The target is a DUF1488 domain-containing protein from unclassified Tardiphaga.

Target sequence: MWKWTIKFDKAFEIPTYRVKANGLIVGTIRKLGTEWSWEVAFPGQTMPDECRGTRPTRDECQEAIRETVQALTKGMSRDEAIGMIVSGIYLT

Starting binder sequence: NNEEVIIVVPLDEGADEKTAKKIISEAMEYADEGENVEITVYLKTPDKEKAEKFFNYLIDEATKRAKKGQSVEYEKEFFKDAGVLTITIKNN

The predicted pose of the binder on its target:
């Protein structure tokens, strides 16, 4: 089971939040006017279009990120999933 | 609170002491301006001993550079093919 947290990233002018799974940064949420964008982005990797979108609320963006990470890691052991997140070899 | 400048650094086995000093120097530029800073370093290596030596160097550099009123906290975690270090620098 993944432990999910969210942190505000002050480095950006647009309100930006980092989403963590077990302390690993796996996604980003940004406020775009009245909507929120979400993205699953593993560090140093380019992600396919299915790993991003928009939702009306920040909470819905968190859900989208969680569902996407869970889909990407389906059937993997925890060690395999973490290896994919930090290495990026399996997502190109 | 959860308001921090967040720096994400994916590294491979070639990371060295010069890289560590550069990472900490960049983080301290934000911290010296009064920001709270979180540094997350992902080191792609199966070699836990090498990863821990590098992380300890990073922690030591951050601790040496911290000024009065700044605190440094860290968390290390090691996986089969990677290590993850989070350093948090707070202004009190």
């Amino acid at each position: 089971m993944w432990k999910w947290t969210i942190k505000f990233d002050k480095a950006f002018e647009i309100p930006t939040y980092r989403v963590k799974a077990n302390g690993l940064i796996v996604g980003t949420i940004r406020k775009l006017g009245t909507e929120w964008s979400w993205e699953v982005a593993f560090p140093g990797q380019t992600m396919p279009d299915e790993c991003r979108g928009t939702r009306p609320t920040r909470d819905e963006c968190q859900e989208a990120i969680r569902e996407t990470v869970q889909a990407l890691t389906k059937g993997m052991s925890r060690d395999e999933a973490i290896g994919m997140i930090v290495s990026g070899i399996y997502l190109t | 609170n959860n308001e921090e400048v967040i720096i994400v650094v994916p590294l491979d086995e070639g990371a060295d002491e010069k890289t560590a000093k550069k990472i900490i120097s960049e983080a301290m530029e934000y911290a010296d301006e009064g920001e709270n800073v979180e540094i997350t370093v992902y080191l792609k290596t199966p070699d836990k001993e090498k990863a821990e030596k590098f992380f300890n160097y990073l922690i030591d550099e951050a601790t040496k550079r911290a000024k009065k009123g700044q605190s440094v906290e860290y968390e290390k975690e090691f996986f089969k093919d990677a290590g993850v270090l989070t350093i948090t620098i707070k202004n009190n």

All structures and binding outcomes described here come from prediction, and none has been measured.

## Candidate 1: Glu4Phe

The swap Glu4Phe, in the binder's first strand, is predicted to leave binding about the same. Glu4 packs against the target's Lys7, forms a salt bridge with it, and shares a backbone hydrogen bond with target Lys10. Phenylalanine keeps the packing and the backbone bond but cannot form the bridge. That charge pair may be worth little, or its loss may be offset by new packing of binder Glu38 and Tyr42 against target Lys7 and Leu24, respectively. The starting design stays.

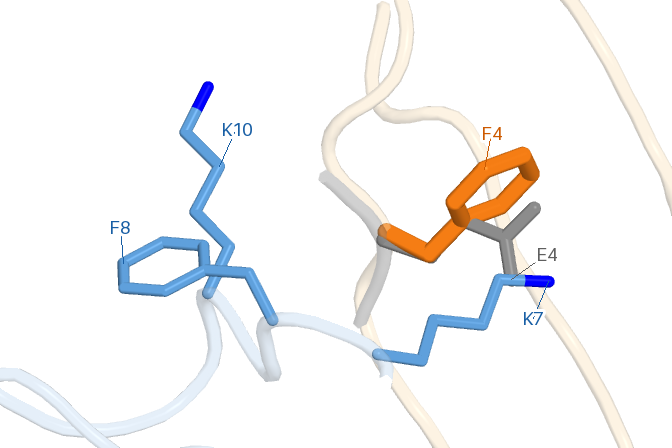
Glu4Phe beside target Lys7, Phe8 and Lys10, with the old side chain in gray, the new one in orange and the target's residues in blue. These views use one predicted model apiece and draw its polar contacts as dashes; the text counts only contacts that most of the models share.

## Candidate 2: Lys44Arg

No appreciable change in predicted binding follows from Lys44Arg, in the binder's second strand. Lysine rests against Ser87 of a target helix and hydrogen-bonds to its backbone. Arginine, also long and positively charged, keeps the packing without the bond, which suggests that the bond contributes little. The swap is not kept.

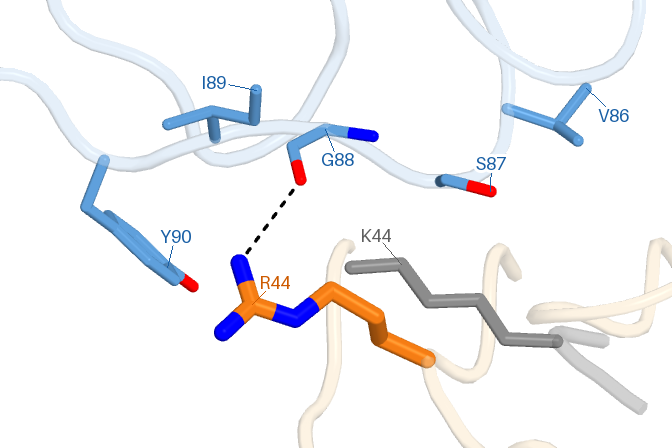
Lys44Arg near target Val86, Ser87 and Ile89.

## Candidate 3: Glu4Gln

With Glu4Gln, binding is again predicted to hold steady. The neutral amide gives up the salt bridge and packing with target Lys7 and hydrogen-bonds to the backbone of target Phe8, while the main-chain link to Lys10 persists. A negative charge seems dispensable at this position. The starting design remains the best so far.

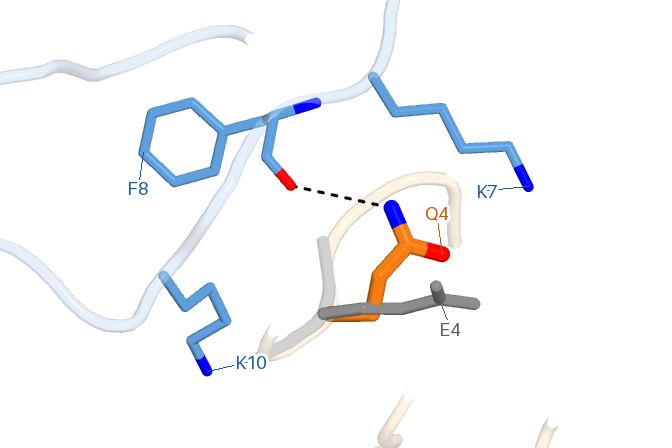
Glu4Gln with target Lys7, Phe8 and Lys10.

## Candidate 4: Glu4Ala

Glu4Ala is predicted to boost binding greatly. Alanine loses the contacts with target Lys7, but its backbone now hydrogen-bonds to the backbone of Phe8 as well as Lys10. Nearby, binder Asn2 bonds to the backbone of target Ile6 and binder Glu3 settles against target Lys10, although binder Val8 loses contact with target Pro43.

A plausible reading is that a small side chain lets the binder's strand draw close enough to pair more fully with the target's. Removing the charge alone would not explain the gain, since phenylalanine and glutamine do that too. This becomes the best design so far.

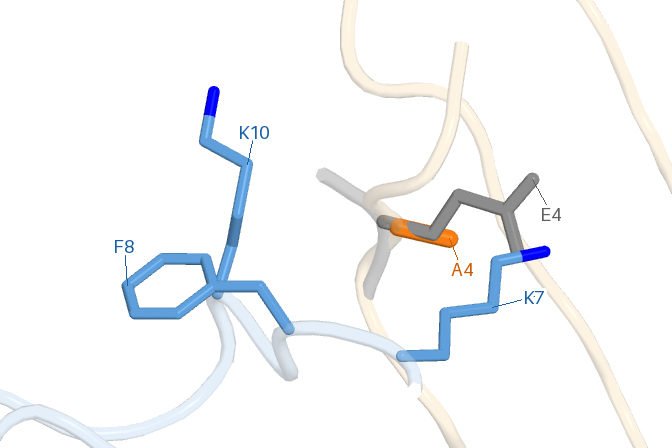
Glu4Ala alongside target Lys7, Phe8 and Lys10.

## Candidate 5: Glu3Val

In the loop leading into the binder's first strand, Glu3Val is predicted to diminish binding severely. Glu3 lies against target Phe8 and Lys10, where its flexible, acidic side chain suits a lysine-rich patch. With the short, branched valine, the binder has no reliably modelled position on the target, so the loss cannot be traced to a particular contact. Glu3 stays.

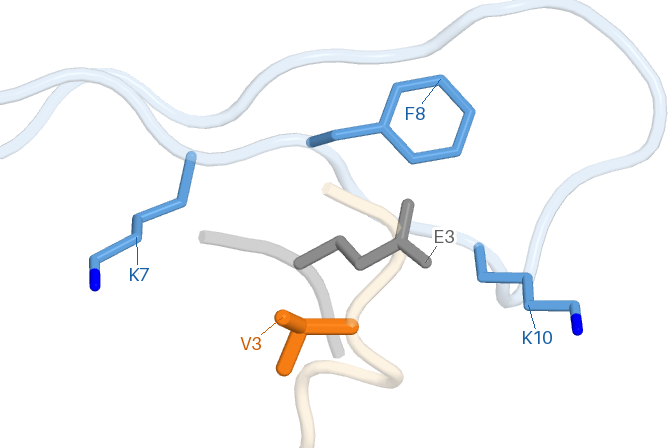
Glu3Val shown with target Lys7, Phe8 and Lys10.

## Candidate 6: Pro46Lys and Phe79Tyr

Together, Pro46Lys and Phe79Tyr are predicted to boost binding. Binder position 46 lies in a loop and makes no consistent contact with the target as either residue. Position 79, in the third strand, packs against Ile82 of a target helix both before and after, as tyrosine preserves the aromatic ring. The contacts do not explain the gain, and neither swap can be credited alone. Both are carried forward.

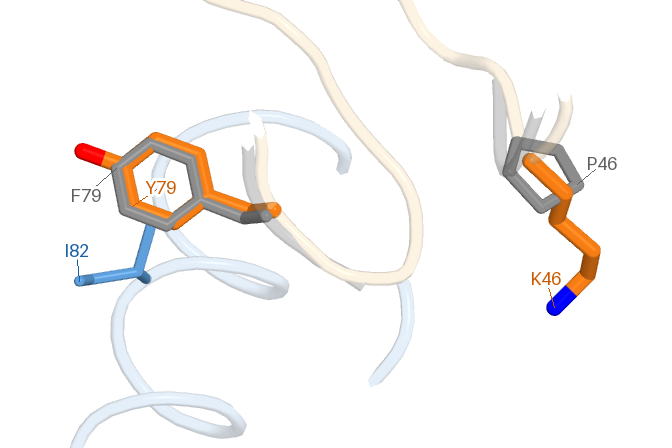
Phe79Tyr and Pro46Lys, with target Ile82 drawn.

## Candidate 7: Thr40Phe and Lys44Arg

A large drop in predicted binding accompanies Thr40Phe and Lys44Arg, both in the binder's second strand. Thr40 only grazes target Ile25, whereas phenylalanine presses against Ile25 and Lys20. Arg44 keeps the packing on target Ser87 and adds a bond to its backbone, and binder Glu38 gains packing on target Lys7.

Added contact evidently need not mean a better fit. Because Lys44Arg was neutral in the starting design, suspicion falls on the bulky ring, which may crowd Lys20, though it is not tested alone. Neither swap is kept.

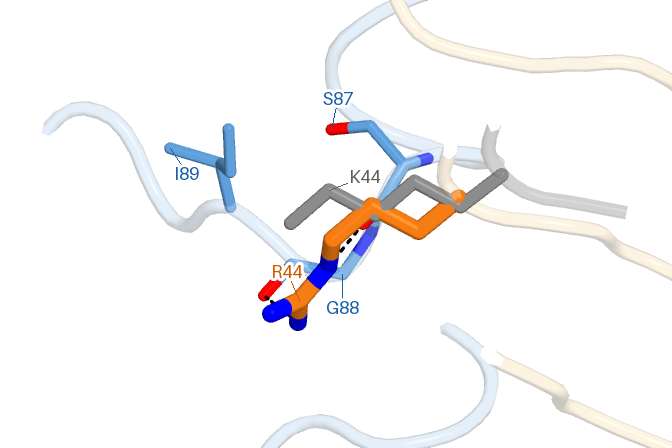
Lys44Arg beside target Ser87, Gly88 and Ile89.

## Candidate 8: Pro10Val and Lys44Val

Pro10Val, in the binder's first strand, and Lys44Val, in its second, are jointly predicted to diminish binding. Each valine keeps its predecessor's partner on the target, Pro43 for position 10 and Ser87 for position 44. The contacts therefore leave the decline unexplained, and it could stem from losing either proline's rigidity or lysine's reach and charge. The best design so far is unchanged.

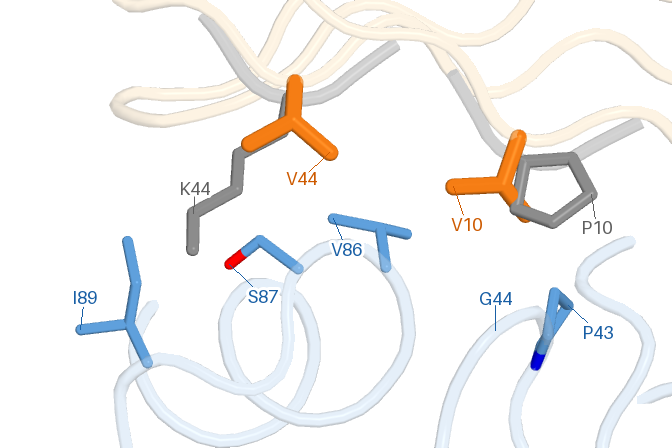
Pro10Val and Lys44Val near target Pro43, Gly44, Val86, Ser87 and Ile89.

## Candidate 9: Glu35Asp

Glu35Asp, in a binder loop, is predicted to diminish binding sharply. Glutamate forms a salt bridge with target Lys10, while aspartate holds no lasting contact with the target. The binder also shifts position, and its Lys44 leaves target Ser87. Since the charge is the same and the side chain is one methylene shorter, reach is the likely issue. Glu35 is retained.

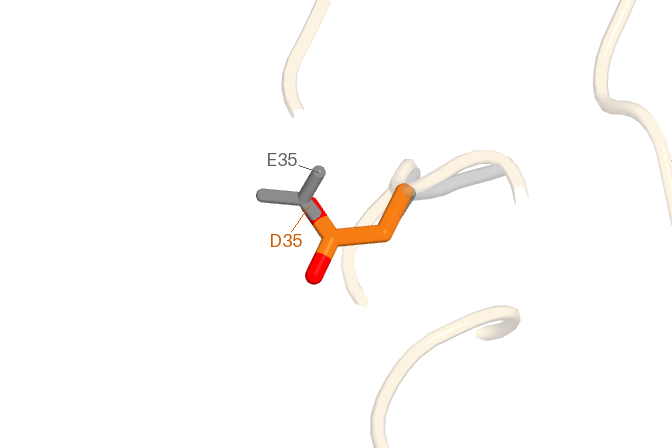
Glu35Asp, with the old binder overlaid on the new pose and no target residue close enough to be drawn.

## Candidate 10: Pro10Tyr

Predicted binding falls with Pro10Tyr. In the binder's first strand, tyrosine packs against Pro43 of a target loop just as proline does, so the contacts reveal no cause. Taken with the earlier candidate carrying valine here, the result hints that proline's compact ring or its restraint on the backbone matters more than simply touching Pro43. The proline stays.

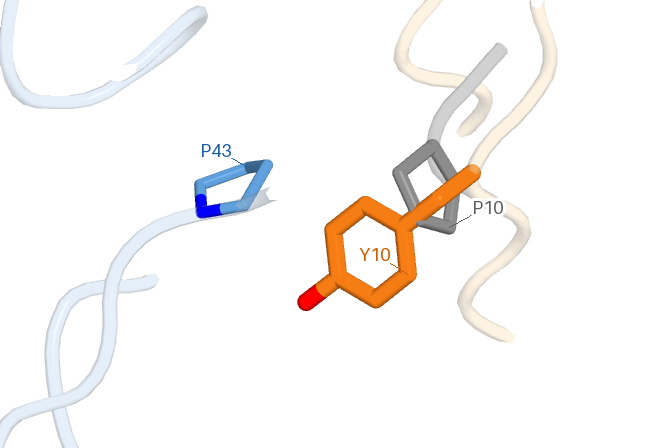
Pro10Tyr next to target Pro43.

## Candidate 11: Ile6Arg

The first-strand swap Ile6Arg is predicted to diminish binding drastically. The binder's Ile6 nestles against target Lys7, Asp9 and Arg18 and makes a hydrogen bond involving the backbone with Asp9. The arginine variant yields no trustworthy docked arrangement. Isoleucine favors strands and can pack on the hydrocarbon stems of charged residues, whereas arginine probably brings unwelcome length and positive charge next to Lys7 and Arg18. The swap is discarded.

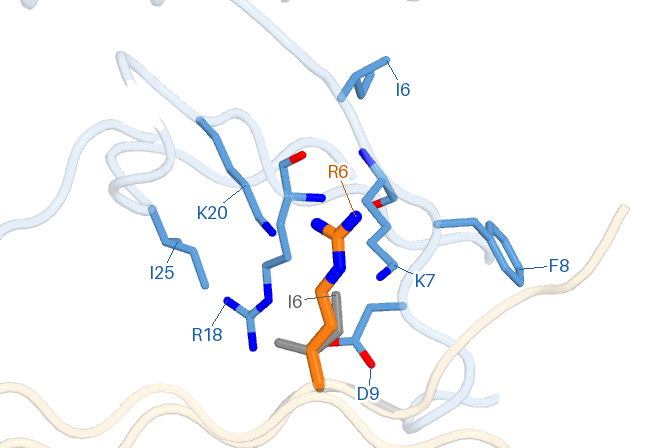
Ile6Arg overlaid on the earlier design's pose, among target residues including Lys7, Asp9, Arg18 and Lys20.

## Candidate 12: Asn1Asp, Lys18Ser, Met28Tyr and Thr40Asn

The combination of Asn1Asp, Lys18Ser, Met28Tyr and Thr40Asn is predicted to boost binding. At the binder's tip, position 1 only brushes target Lys7 before and after. Positions 18 and 28, in the binder's first helix, make no regular contact with the target. In the second strand, Asn40 packs against target Ile25, which threonine scarcely reached.

That modest added contact may help, as may a more negative binder facing a lysine-rich surface, but the contributions cannot be separated. All four swaps enter the best design so far.

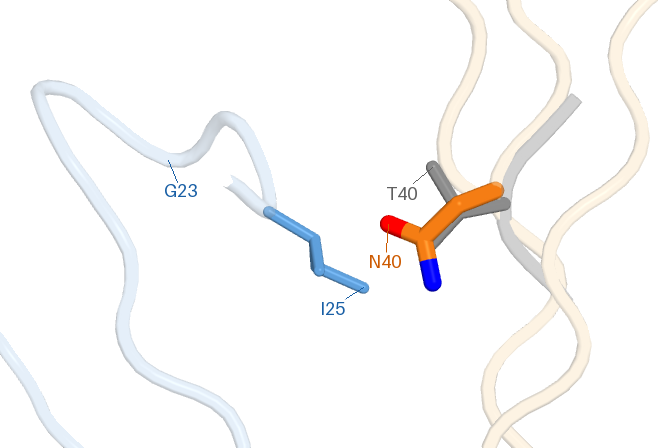
Thr40Asn beside target Gly23 and Ile25.

## Candidate 13: Glu3Asp and Glu38Gln

Pairing Glu3Asp with Glu38Gln is predicted to diminish binding greatly. In the binder's opening loop, the shorter Asp3 still touches target Phe8 but no longer Lys10. In the second strand, Glu38 forms salt bridges with target Lys7 and Lys20, which neutral glutamine replaces with packing on Lys7 and a hydrogen bond to Lys20.

Binder Asn2 and Ala4 also lose their backbone bonds to target Phe8, and binder Val5 leaves Lys10. New hydrogen bonds from binder Asn40 to target Lys20 and from binder Lys80 to target Asp79 apparently cannot compensate. Either swap could be responsible, and neither is kept.

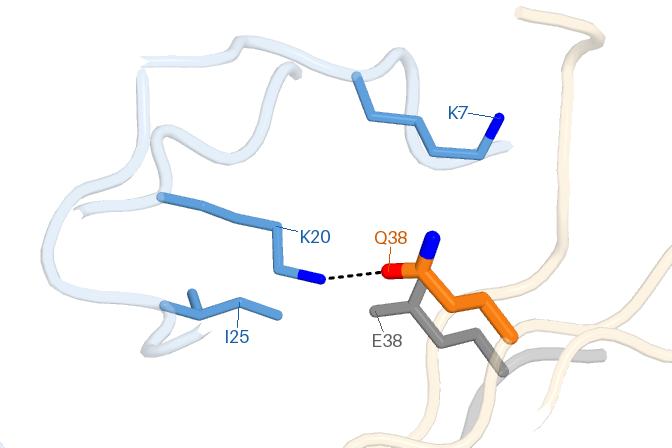
Glu38Gln with target Lys7, Lys20 and Ile25.

## Candidate 14: Tyr79Asp

Tyr79Asp, in the binder's third strand, is predicted to diminish binding. Aspartate still touches target Ile82, and it adds contact with the target's own Asp79 and a hydrogen bond to the backbone of target Gly83. Binder Glu77 gains a salt bridge with target Arg78, while binder Val84 loses its packing on target Val86. Trading an aromatic ring for a carboxylate beside both a hydrophobic residue and another acid likely costs more than the new bonds return. Tyr79 stays.

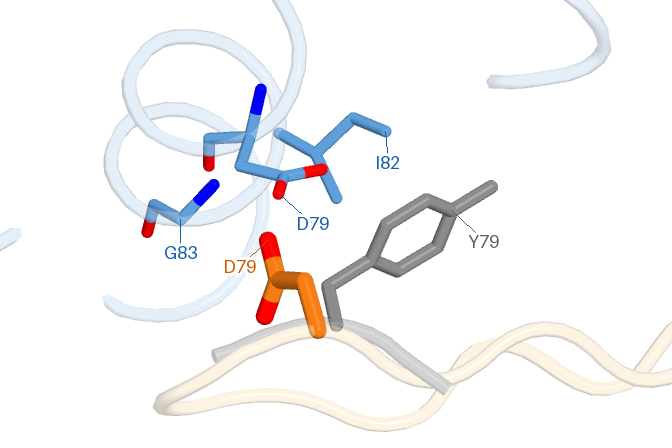
Tyr79Asp against target Asp79, Ile82 and Gly83.

## Candidate 15: Ala4Glu and Glu38Gln

Binding is predicted to diminish steeply with Ala4Glu and Glu38Gln. Restoring glutamate at binder position 4 removes the backbone bond to target Phe8 and leaves the link to Lys10. Gln38 hydrogen-bonds to target Lys20, as binder Asn40 now does, but the salt bridges are gone. Binder Ile6, Asp81 and Val84 lose their packing on target Lys7, Ile89 and Val86, respectively.

Reversing the earlier alanine gain could account for much of this, so the cost of Glu38Gln itself remains uncertain. Both swaps are dropped.

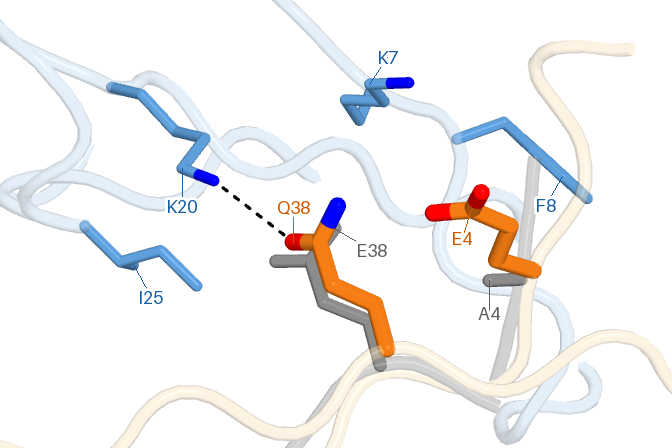
Ala4Glu and Glu38Gln near target Lys7, Phe8, Lys20 and Ile25.

## Candidate 16: Tyr42Ile

Tyr42Ile, in the binder's second strand, leaves predicted binding essentially level. Tyrosine hydrogen-bonds to the backbone of target Ile25 and packs on Pro43 and Val86, whereas isoleucine packs on target Leu24 and Ile89. Binder Pro10 and Asp12 pick up contacts with target Ile89 and Leu91, respectively, as binder Asp81 and Val84 lose theirs with Ile89 and Val86. This largely hydrophobic patch seems to accept more than one arrangement. The best design so far keeps its tyrosine.

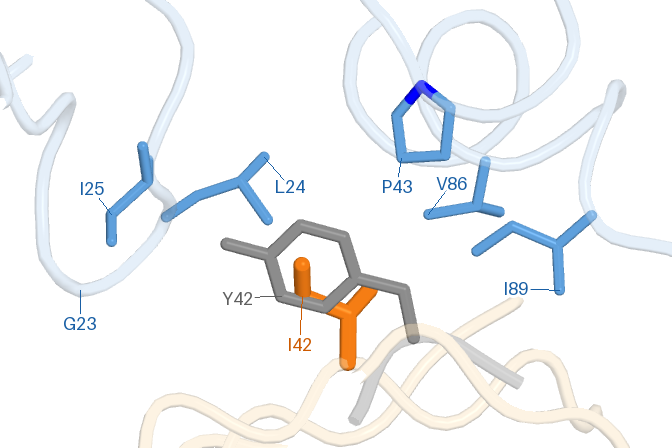
Tyr42Ile among target Leu24, Ile25, Pro43, Val86 and Ile89.

## Candidate 17: Ala4Val

Ala4Val is predicted to diminish binding substantially. In the binder's first strand, valine gains packing on target Lys7 and keeps the backbone bond to Lys10, but loses the one to Phe8. Farther away, binder Val84 parts from target Val86. Even this small increase in bulk appears to hinder close strand pairing, consistent with the absence of that main-chain pairing with Phe8 for glutamate, glutamine and phenylalanine. Ala4 stays.

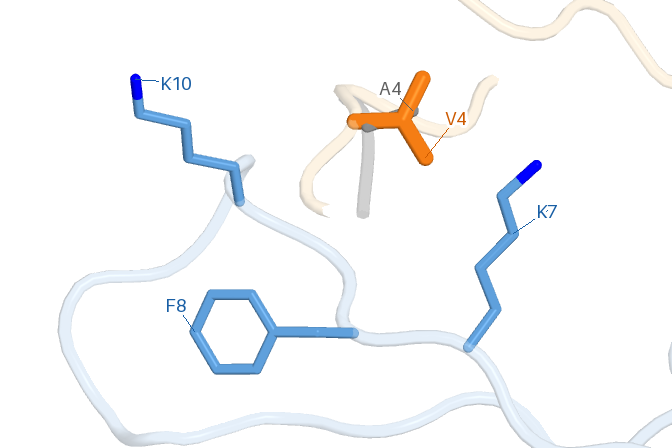
Ala4Val beside target Lys7, Phe8 and Lys10.

## Candidate 18: Ala4Asp, Val5Ile, Glu38Arg and Ala82Ile

The set Ala4Asp, Val5Ile, Glu38Arg and Ala82Ile is predicted to diminish binding heavily. Beforehand, binder Ala4 pairs with the target backbone, Val5 packs on target Lys10, Glu38 bridges target Lys7 and Lys20, and Ala82, in the fourth strand, rests on target Val86. Afterward, no dependable complex is modelled. Enlarging position 4 and placing a positive charge between target lysines are both plausible causes, but neither is isolated. None of these swaps is kept.

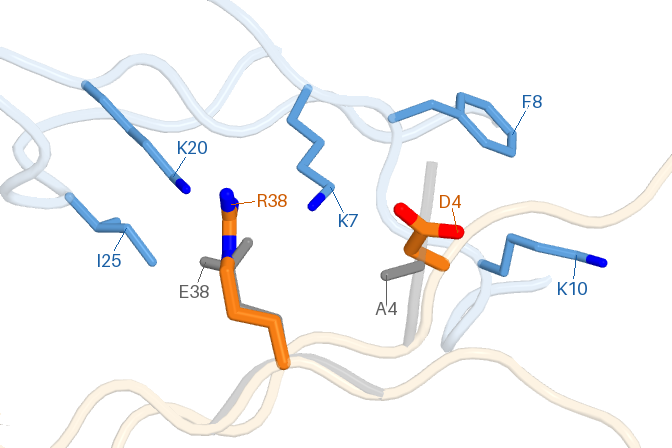
Glu38Arg and Ala4Asp overlaid on the earlier design's pose, with target Lys7, Phe8, Lys10, Lys20 and Ile25.

## What the predictions favor

The best design overall is candidate 12, which carries Asn1Asp, Glu4Ala, Lys18Ser, Met28Tyr, Thr40Asn, Pro46Lys and Phe79Tyr. Its interface is modelled with confidence, and it is predicted to bind far better than the starting design.

Final binder sequence: DNEAVIIVVPLDEGADESTAKKIISEAYEYADEGENVEINVYLKTKDKEKAEKFFNYLIDEATKRAKKGQSVEYEKEFYKDAGVLTITIKNN

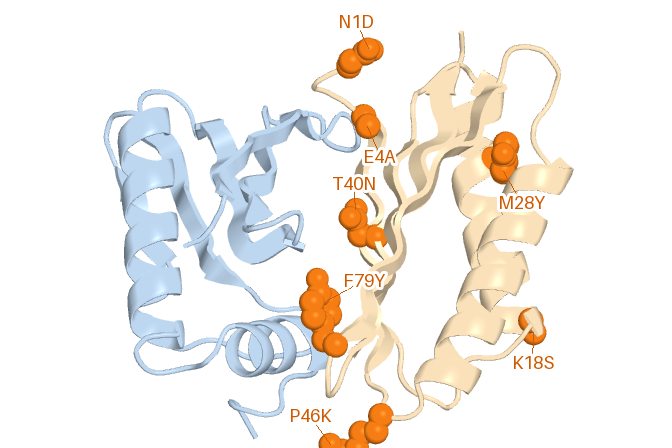
The whole final complex, with the target in pale blue, the binder in pale orange and side chains that differ from the start as orange spheres.

Above all, the predictions favor close backbone pairing between the binder's opening residues and the target stretch from Phe8 to Lys10. Alanine at binder position 4 suits this best among the residues tried, flanked by Glu3 and the hydrophobic Ile6. Around the pairing, the target's lysines appear to prefer acids with enough reach: binder Glu35 for Lys10 and, on less direct evidence, Glu38 for Lys7 and Lys20.

The rest of the modelled interface relies largely on packing. The favored binder has proline at position 10 against target Pro43, the modest Asn40 against Ile25, and an aromatic ring at 79 against Ile82, with Ala82 and Val84 covering Val86. Position 42 tolerates tyrosine or isoleucine, and position 44 lysine or arginine, at least in the starting design.

The predictions argue against bulk at position 4, valine at 3, arginine at 6, tyrosine at 10, a shortened acid at 35 and an acid at 79. More tentatively, they disfavor a large ring at 40 and loss of the negative charge at 38. On this target, extra side-chain contacts are a poor trade for backbone pairing.